Interviewer: The target is a YopX protein domain-containing protein from Lachnospiraceae.

Target sequence: MRIRGFNEKKQEWVIIEITDGGAMVGLENWYDIASCSVGVSTEKADMRGKEVFQGDIILSYSTDIEMEIKYGCYQSYCPEDKCVMNNIGFYAVGETLKDMPIGPLDEYAIVIANTYGK

Starting nanobody, numbered sequentially: QVQLQESGGGLVQAGGSLRLSCAASGSNFINLNFGWYRQAPGKQRELVAVITNRYIVYADSVKGRFTISRDNAKNTVYLQMDSLRPEDTAVYYCNARDRNRPGAHYWGQGTQVTVSS

Predicted complex (target, then binder):
């Protein structure tokens, strides 16, 4: 699991990684982090190969719609079960009101910004 | 249905320039988003540049050297490639996505670019 945060003193993004064994890598750089900048990696890349994090703003190459990548509870419709399902995970939110799963980000997504602005 | 035809590839010395063209036919050009991709032998196809109504985006490896543009009157998209390097050697493909036809995507046949040192 990879987590980013913005170091306000150095004016740079830092990443920590929690390994499968539970060890934390990069913790020595995790100081003066703006709390509103913190985001968990989707562990997926966009169309350019850029790693995509919670809080990123992506452009859909297919639809030209901007969306924010979020993590949490969202609703989706399952046609096979004919019901609305509650899901926990990464999802995308756009100018439309309907939340959606992120899917294969490397097929359509281009990171253009993030909610922190740096 | 959209048809894409690339042209302008060839052999060039490192530091040189080429301009690729992608002529589009068979649909409403202004509703298309365009991308240039490239594939070197033995490698996965990678994004080079994208042009939409709102954004132009480049791969980091080509930013500052390549310029994507479109001419709506000629239904053509261009990739101006300057300061070429041997690692830019690949087959370059034009891709289009129709914003009004979900799931539709179109590929050209590709044009070879070879950069000699």
């Amino acid at each position: 699991m990879r987590i980013r945060g913005f170091n306000e003193k150095k004016q740079e993004w830092v990443i920590i990684e929690i390994t499968d064994g539970g060890a934390m890598v990069g913790l020595e750089n995790w100081y003066d982090i703006a709390s509103c900048s913190v985001g968990v990696s989707t562990e997926k890349a966009d169309m350019r190969g850029k790693e995509v994090f919670q809080g990123d703003i992506i452009l859909s190459y297919s639809t030209d719609i901007e969306m924010e990548i979020k993590y949490g509870c969202y609703q989706s419709y399952c046609p096979e079960d004919k019901c609305v399902m509650n899901n926990i995970g990464f999802y995308a939110v756009g100018e439309t009101l309907k939340d959606m799963p992120i899917g294969p980000l490397d097929e359509y997504a281009i990171v253009i910004a993030n909610t922190y602005g740096k | 249905q959209v048809q894409l035809q690339e042209s302008g590839g060839g052999l060039v010395q490192a530091g040189g320039s080429l301009r690729l063209s992608c002529a589009a036919s068979g649909s409403n050009f202004i509703n298309l988003n365009f991308g240039w991709y490239r594939q070197a032998p033995g490698k996965q196809r990678e994004l080079v540049a994208v042009i939409t109504n709102r954004y132009i985006v480049y791969a980091d490896s080509v930013k500052g050297r390549f310029t994507i543009s479109r001419d709506n009157a000629k239904n053509t998209v261009y990739l101006q490639m300057d300061s070429l390097r041997p690692e830019d050697t690949a087959v370059y493909y034009c891709n289009a996505r129709d914003r009004n036809r979900p799931g539709a995507h179109y590929w050209g046949q590709g044009t070879q670019v070879t950069v000699s040192s």

Designer: All structures and binding effects here are computed predictions rather than laboratory measurements.

Interviewer: The first round makes the replacements T52A and N53D in the binder's CDR2. What do those residues touch?

Designer: T52 hydrogen-bonds to the target's D64, which N53 only grazes. The pair gives a large predicted loss, with no reliable pose. Shrinking T52 while placing an acid near D64 may be responsible. The starting design stays as the template.

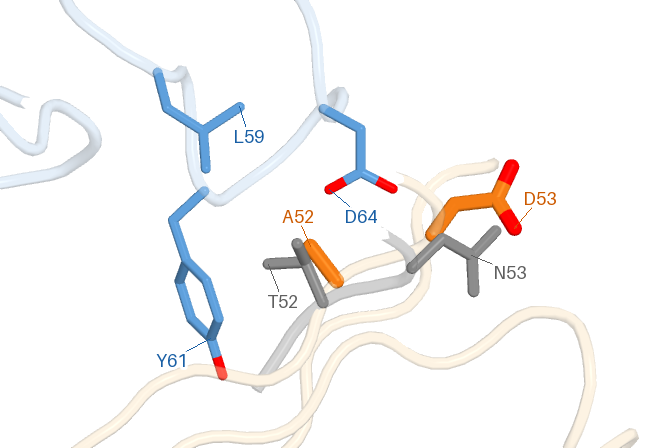
T52A and N53D near target L59, Y61 and D64, with old side chains gray, new ones orange and target residues blue. Here and below, any dashes link polar atoms that lie close in one sampled model; a bond that most other predictions lack is treated as absent in the text.

Interviewer: What about G35W with N53Q?

Designer: G35, in CDR1, hydrogen-bonds through its backbone to target Y61, and N53 brushes D64. This variant ranks far lower and has no dependable placement. Tryptophan may be too bulky beside Y61.

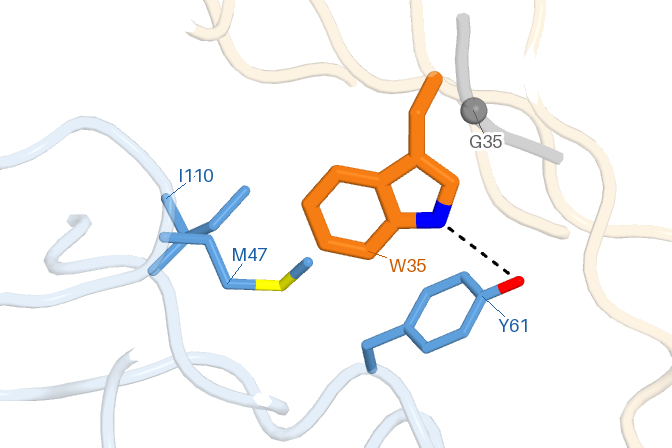
G35W with target M47, Y61 and I110.

Interviewer: And F34P with A59R?

Designer: The binder's F34 and A59 make glancing contact with target Y61 and R48, respectively. The result is far inferior by the score, and its pose is uncertain. Proline could distort the backbone next to G35, and arginine could repel R48.

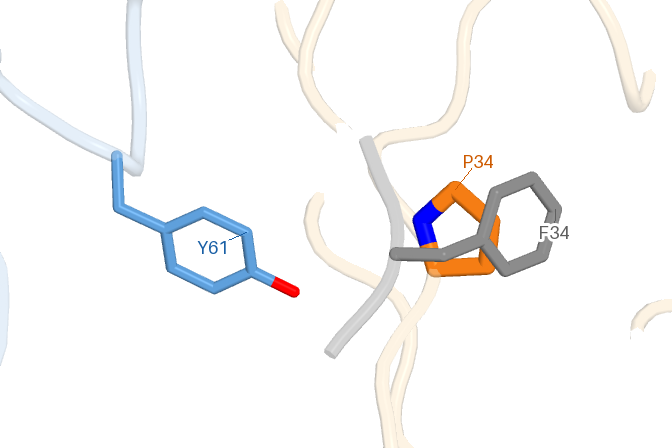
F34P beside target Y61.

Interviewer: Next come R54K, V57L and D98P.

Designer: R54 lies against target D64 and forms a salt bridge with E66. V57 rests on target R48 and I110, while D98 skims S62. The trio is predicted to be strongly deleterious. No convincing pose emerges, though proline might bend CDR3 unfavorably.

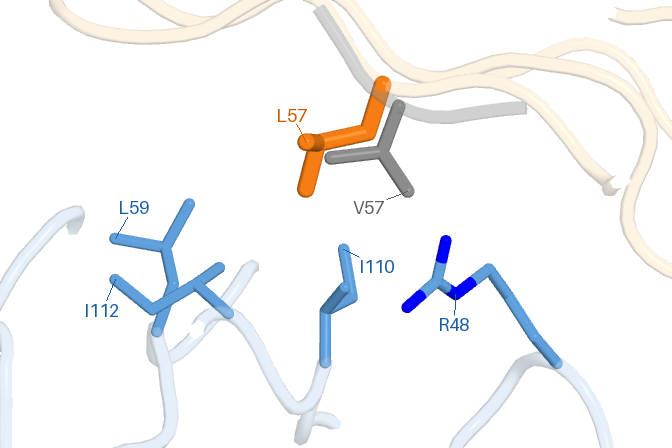
V57L among target R48, L59, I110 and I112.

Interviewer: How does T52A fare with N53Y and R99Y?

Designer: T52 and N53 sit by target D64, and R99, in CDR3, lies against T63 and D64. The variant is predicted to bind much more weakly, without a trustworthy pose. Two aromatic rings may crowd that target loop.

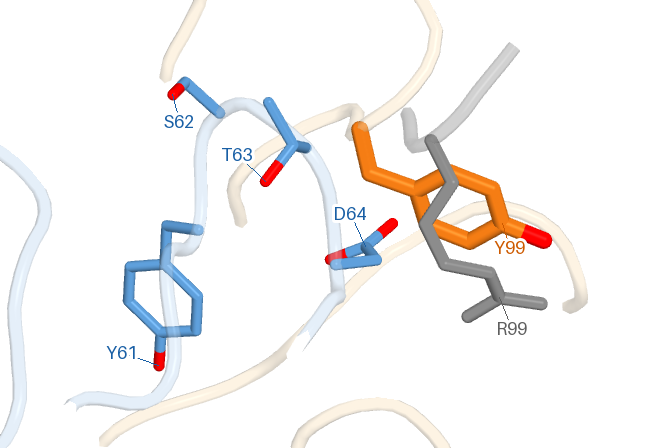
R99Y beside target Y61, S62, T63 and D64.

Interviewer: What happens with V57I, Y58E and R99L?

Designer: V57 contacts target R48 and I110, the backbone of Y58 hydrogen-bonds to R48, and R99 contacts T63 and D64. This is a predicted gain, and it becomes the template. I57 and L99 keep their predecessors' partners, while E58 only grazes R48. The binder's T52 now reaches target L59, and its P102 reaches T63. Isoleucine may fill its site better, and glutamate may suit the positive R48, but neither is tested alone.

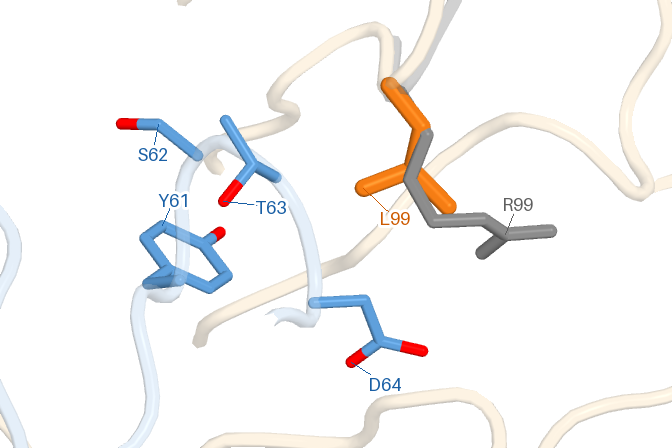
R99L with target Y61, S62, T63 and D64.

Interviewer: Then Y55R, with L99R restoring the arginine?

Designer: Y55 rests on target L59 and I112 and hydrogen-bonds to E66, while L99 touches T63 and D64. The pair ranks higher and is carried forward. R55 gives up I112 but keeps L59 and forms a salt bridge with E66, and R99 retains both partners. The binder's T52, N53 and R54 gain contacts with D64, although the T52 contact with L59 and the P102 contact with T63 disappear. Positive charge probably suits this acidic patch.

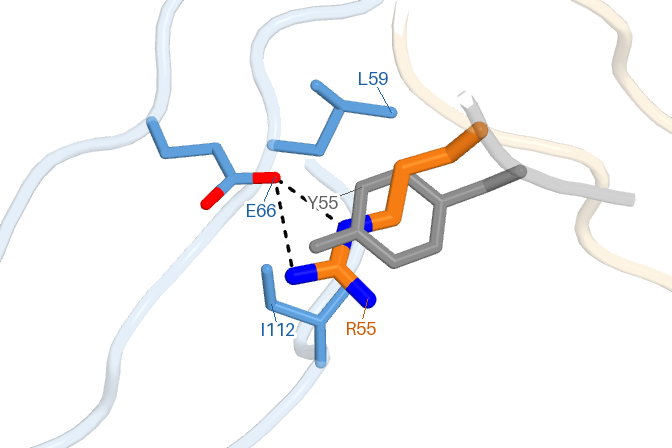
Y55R with target L59, E66 and I112.

Interviewer: What of N33Y, T52I and R97A?

Designer: N33 lies against target Y61 and hydrogen-bonds to its backbone, and T52 bonds to D64. R97 rests on target Y61 and S62, hydrogen-bonding to S62 and the E107 backbone. The predicted loss is large, and no firm pose remains. Alanine cannot make R97's side-chain bonds, which is one plausible cause.

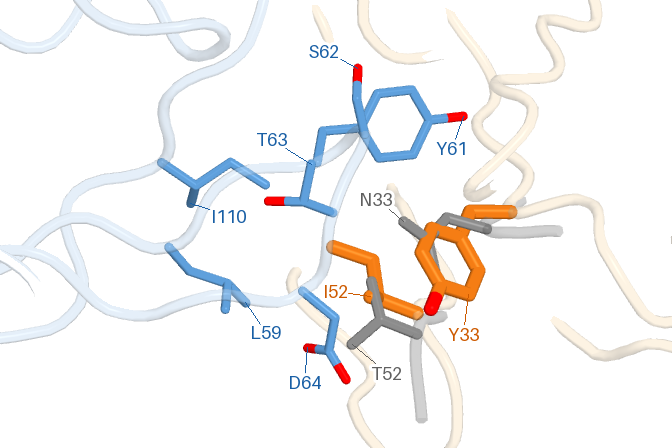
N33Y and T52I near target L59, Y61, S62, T63, D64 and I110.

Interviewer: Take G35I, R54K and R97N.

Designer: G35 bonds to target Y61, R54 to D64, and R97 to S62 and E107. The combination is inferior by the score. I35 packs against Y61 but loses the backbone bond, although the binder's N33, F34 and H105 gain contacts with Y61. K54 keeps a bond to the D64 backbone. N97 still touches Y61 and S62 but makes neither hydrogen bond, probably because it is too short.

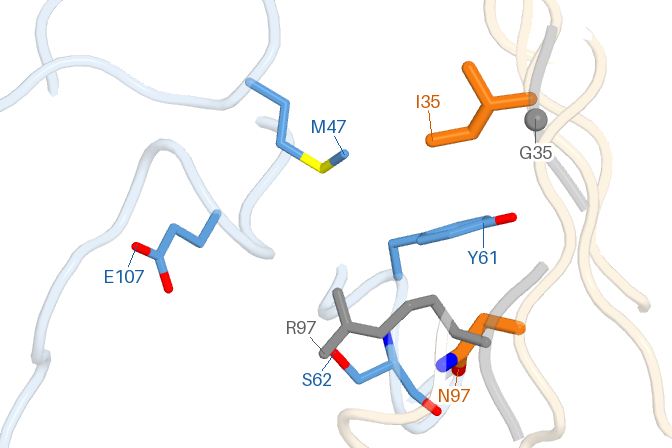
R97N and G35I with target M47, Y61, S62 and E107.

Interviewer: And N53D with R99L?

Designer: The backbone of N53 bonds to target D64, and R99 contacts T63 and D64. This pair ranks far below the template. D53 keeps the bond but brings negative charge close to D64. L99 touches only T63, and the binder's T52 and R54 each lose a D64 contact. Leucine at 99 is part of an earlier predicted gain, so charge repulsion is the likelier cause.

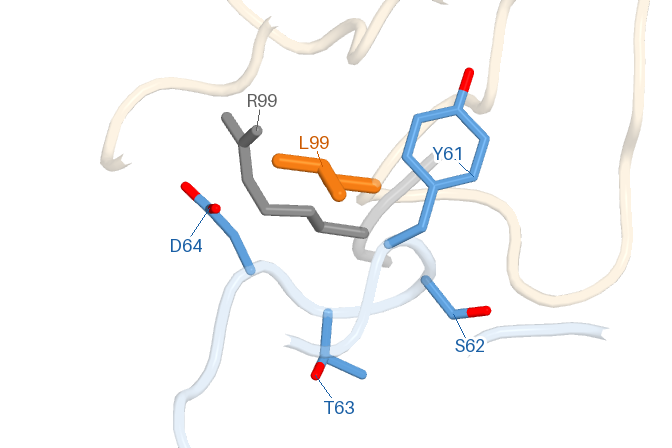
R99L near target Y61, S62, T63 and D64.

Interviewer: How about N33Y, G35A and R54M?

Designer: N33 and G35 hydrogen-bond to target Y61, and R54 to D64. Much weaker binding is predicted. Y33 spreads across Y61, T63 and D64, and A35 keeps its backbone bond, but M54 scarcely reaches D64. The binder's R99 loses both T63 and D64, which suggests that the tyrosine displaces it.

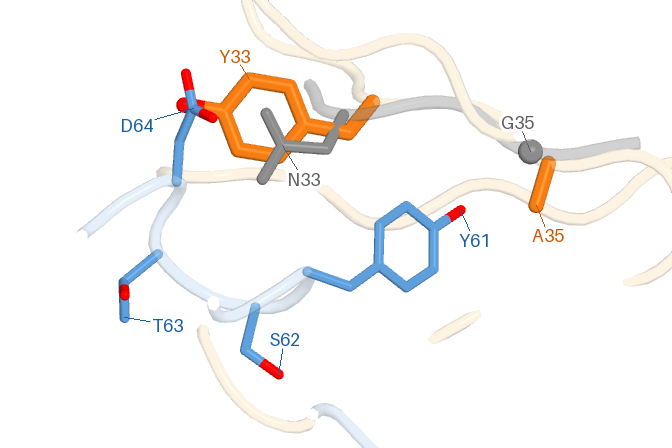
N33Y and G35A with target Y61, S62, T63 and D64.

Interviewer: What do G35F, R55N and R97Y do?

Designer: G35 bonds to target Y61, R55 pairs with E66, and R97 bonds to S62 and E107. The set is predicted to be highly deleterious and yields no credible pose. It removes two positive charges and adds rings near Y61, and either could matter.

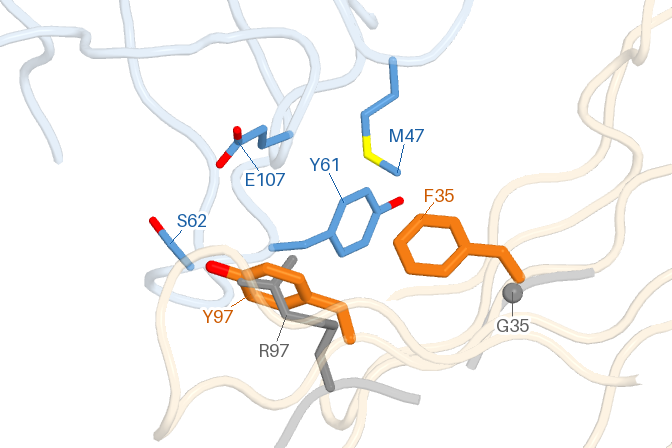
R97Y and G35F near target M47, Y61, S62 and E107.

Interviewer: And T52D, R97V and R99Y?

Designer: T52 and R99 contact target D64, while R97 spans Y61, S62 and E107. The variant is far inferior by the score, with its placement unresolved. Adding an acid and removing two arginines probably works against this negatively charged surface.

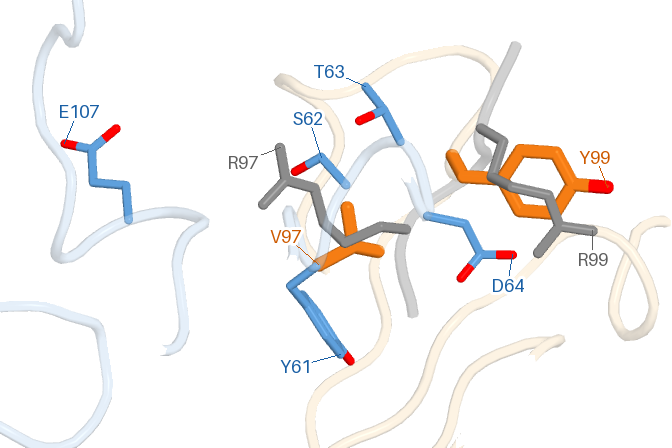
R97V and R99Y with target Y61, S62, T63, D64 and E107.

Interviewer: What about F34P, R54N and R97K?

Designer: F34 grazes target Y61, R54 bonds to D64, and R97 to S62 and E107. There is a large predicted loss and no settled pose. Lysine keeps the charge but may miss arginine's bonding geometry, and the proline is equally suspect.

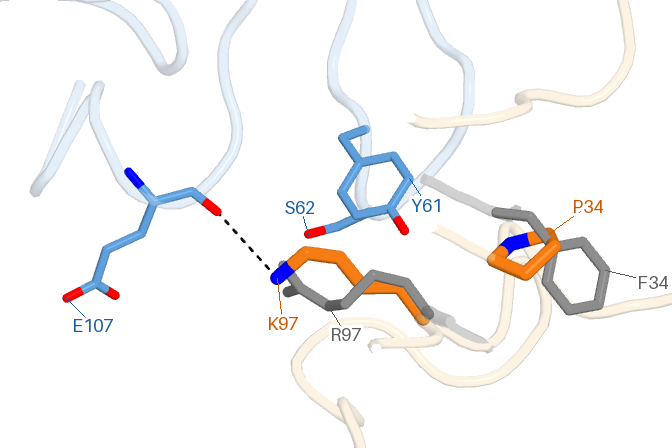
R97K and F34P near target Y61, S62 and E107.

Interviewer: Now consider T52I, R54K and H105D.

Designer: T52 and R54 both touch and hydrogen-bond to target D64, while H105 has no stable partner. This variant is predicted to bind more tightly and becomes the template. I52 nestles against L59, Y61 and D64, whereas K54 and D105 make no lasting contact. The binder's N33 gains a hydrogen bond to D64, and R99 a salt bridge, while V50, N53 and I57 each lose a contact. Hydrophobic packing at 52 may help while other residues satisfy D64, though the three replacements cannot be separated.

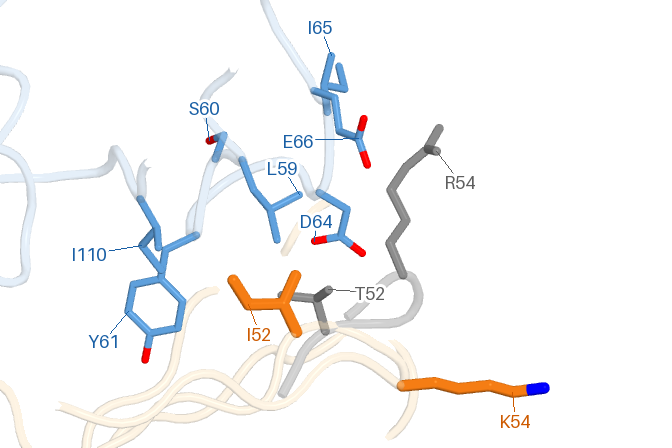
T52I and R54K with target L59, S60, Y61, D64, I65, E66 and I110.

Interviewer: What comes of R97T and P102Y?

Designer: R97 rests on target Y61 and S62 and bonds to S62 and E107, while P102 has no consistent contact. The pair ranks much lower and lacks a reliable pose. Threonine probably cannot span those partners, and losing proline may loosen CDR3.

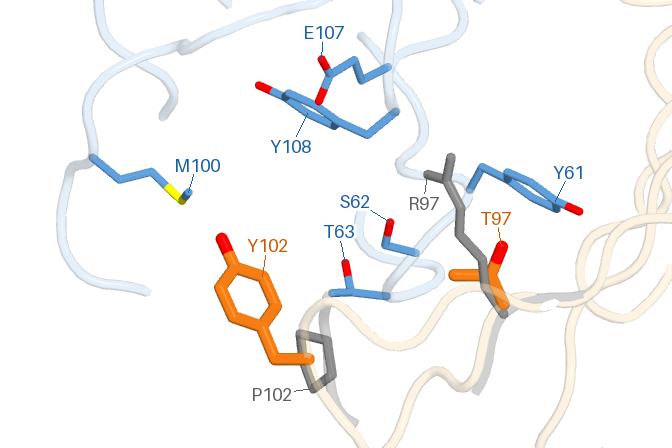
R97T and P102Y laid onto the template's pose, with target Y61, S62, T63, M100, E107 and Y108.

Interviewer: Which design is best overall?

Designer: The one carrying T52I, R54K, Y55R, V57I, Y58E and H105D. It ranks far above the start, and its predicted interface is moderately confident.

Final sequence: QVQLQESGGGLVQAGGSLRLSCAASGSNFINLNFGWYRQAPGKQRELVAVIINKRIIEADSVKGRFTISRDNAKNTVYLQMDSLRPEDTAVYYCNARDRNRPGADYWGQGTQVTVSS

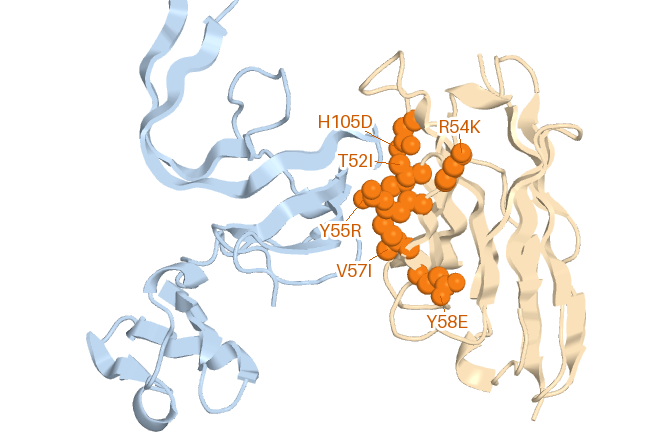
The final complex, with the target pale blue, the binder pale orange and side chains that differ from the start as orange spheres.

Interviewer: What does this target want from a binder?

Designer: The predictions favor surrounding target Y61 with the binder's N33, G35, V50 and N95, keeping glycine at 35. They favor branched hydrophobic side chains at 52, against L59 and Y61, and at 57, against R48 and I110. The binder's L47 covers target M47, and the E58 backbone bonds to R48. Arginine suits 55, facing E66, and 99, facing D64, and it suits 97, where it bonds to S62 and E107. Every variant replacing R97 ranks lower.

The predictions disfavor acids at 52 or 53, tyrosine at 33 or 99, and proline at 34. Each round combines replacements, so these preferences remain inferences.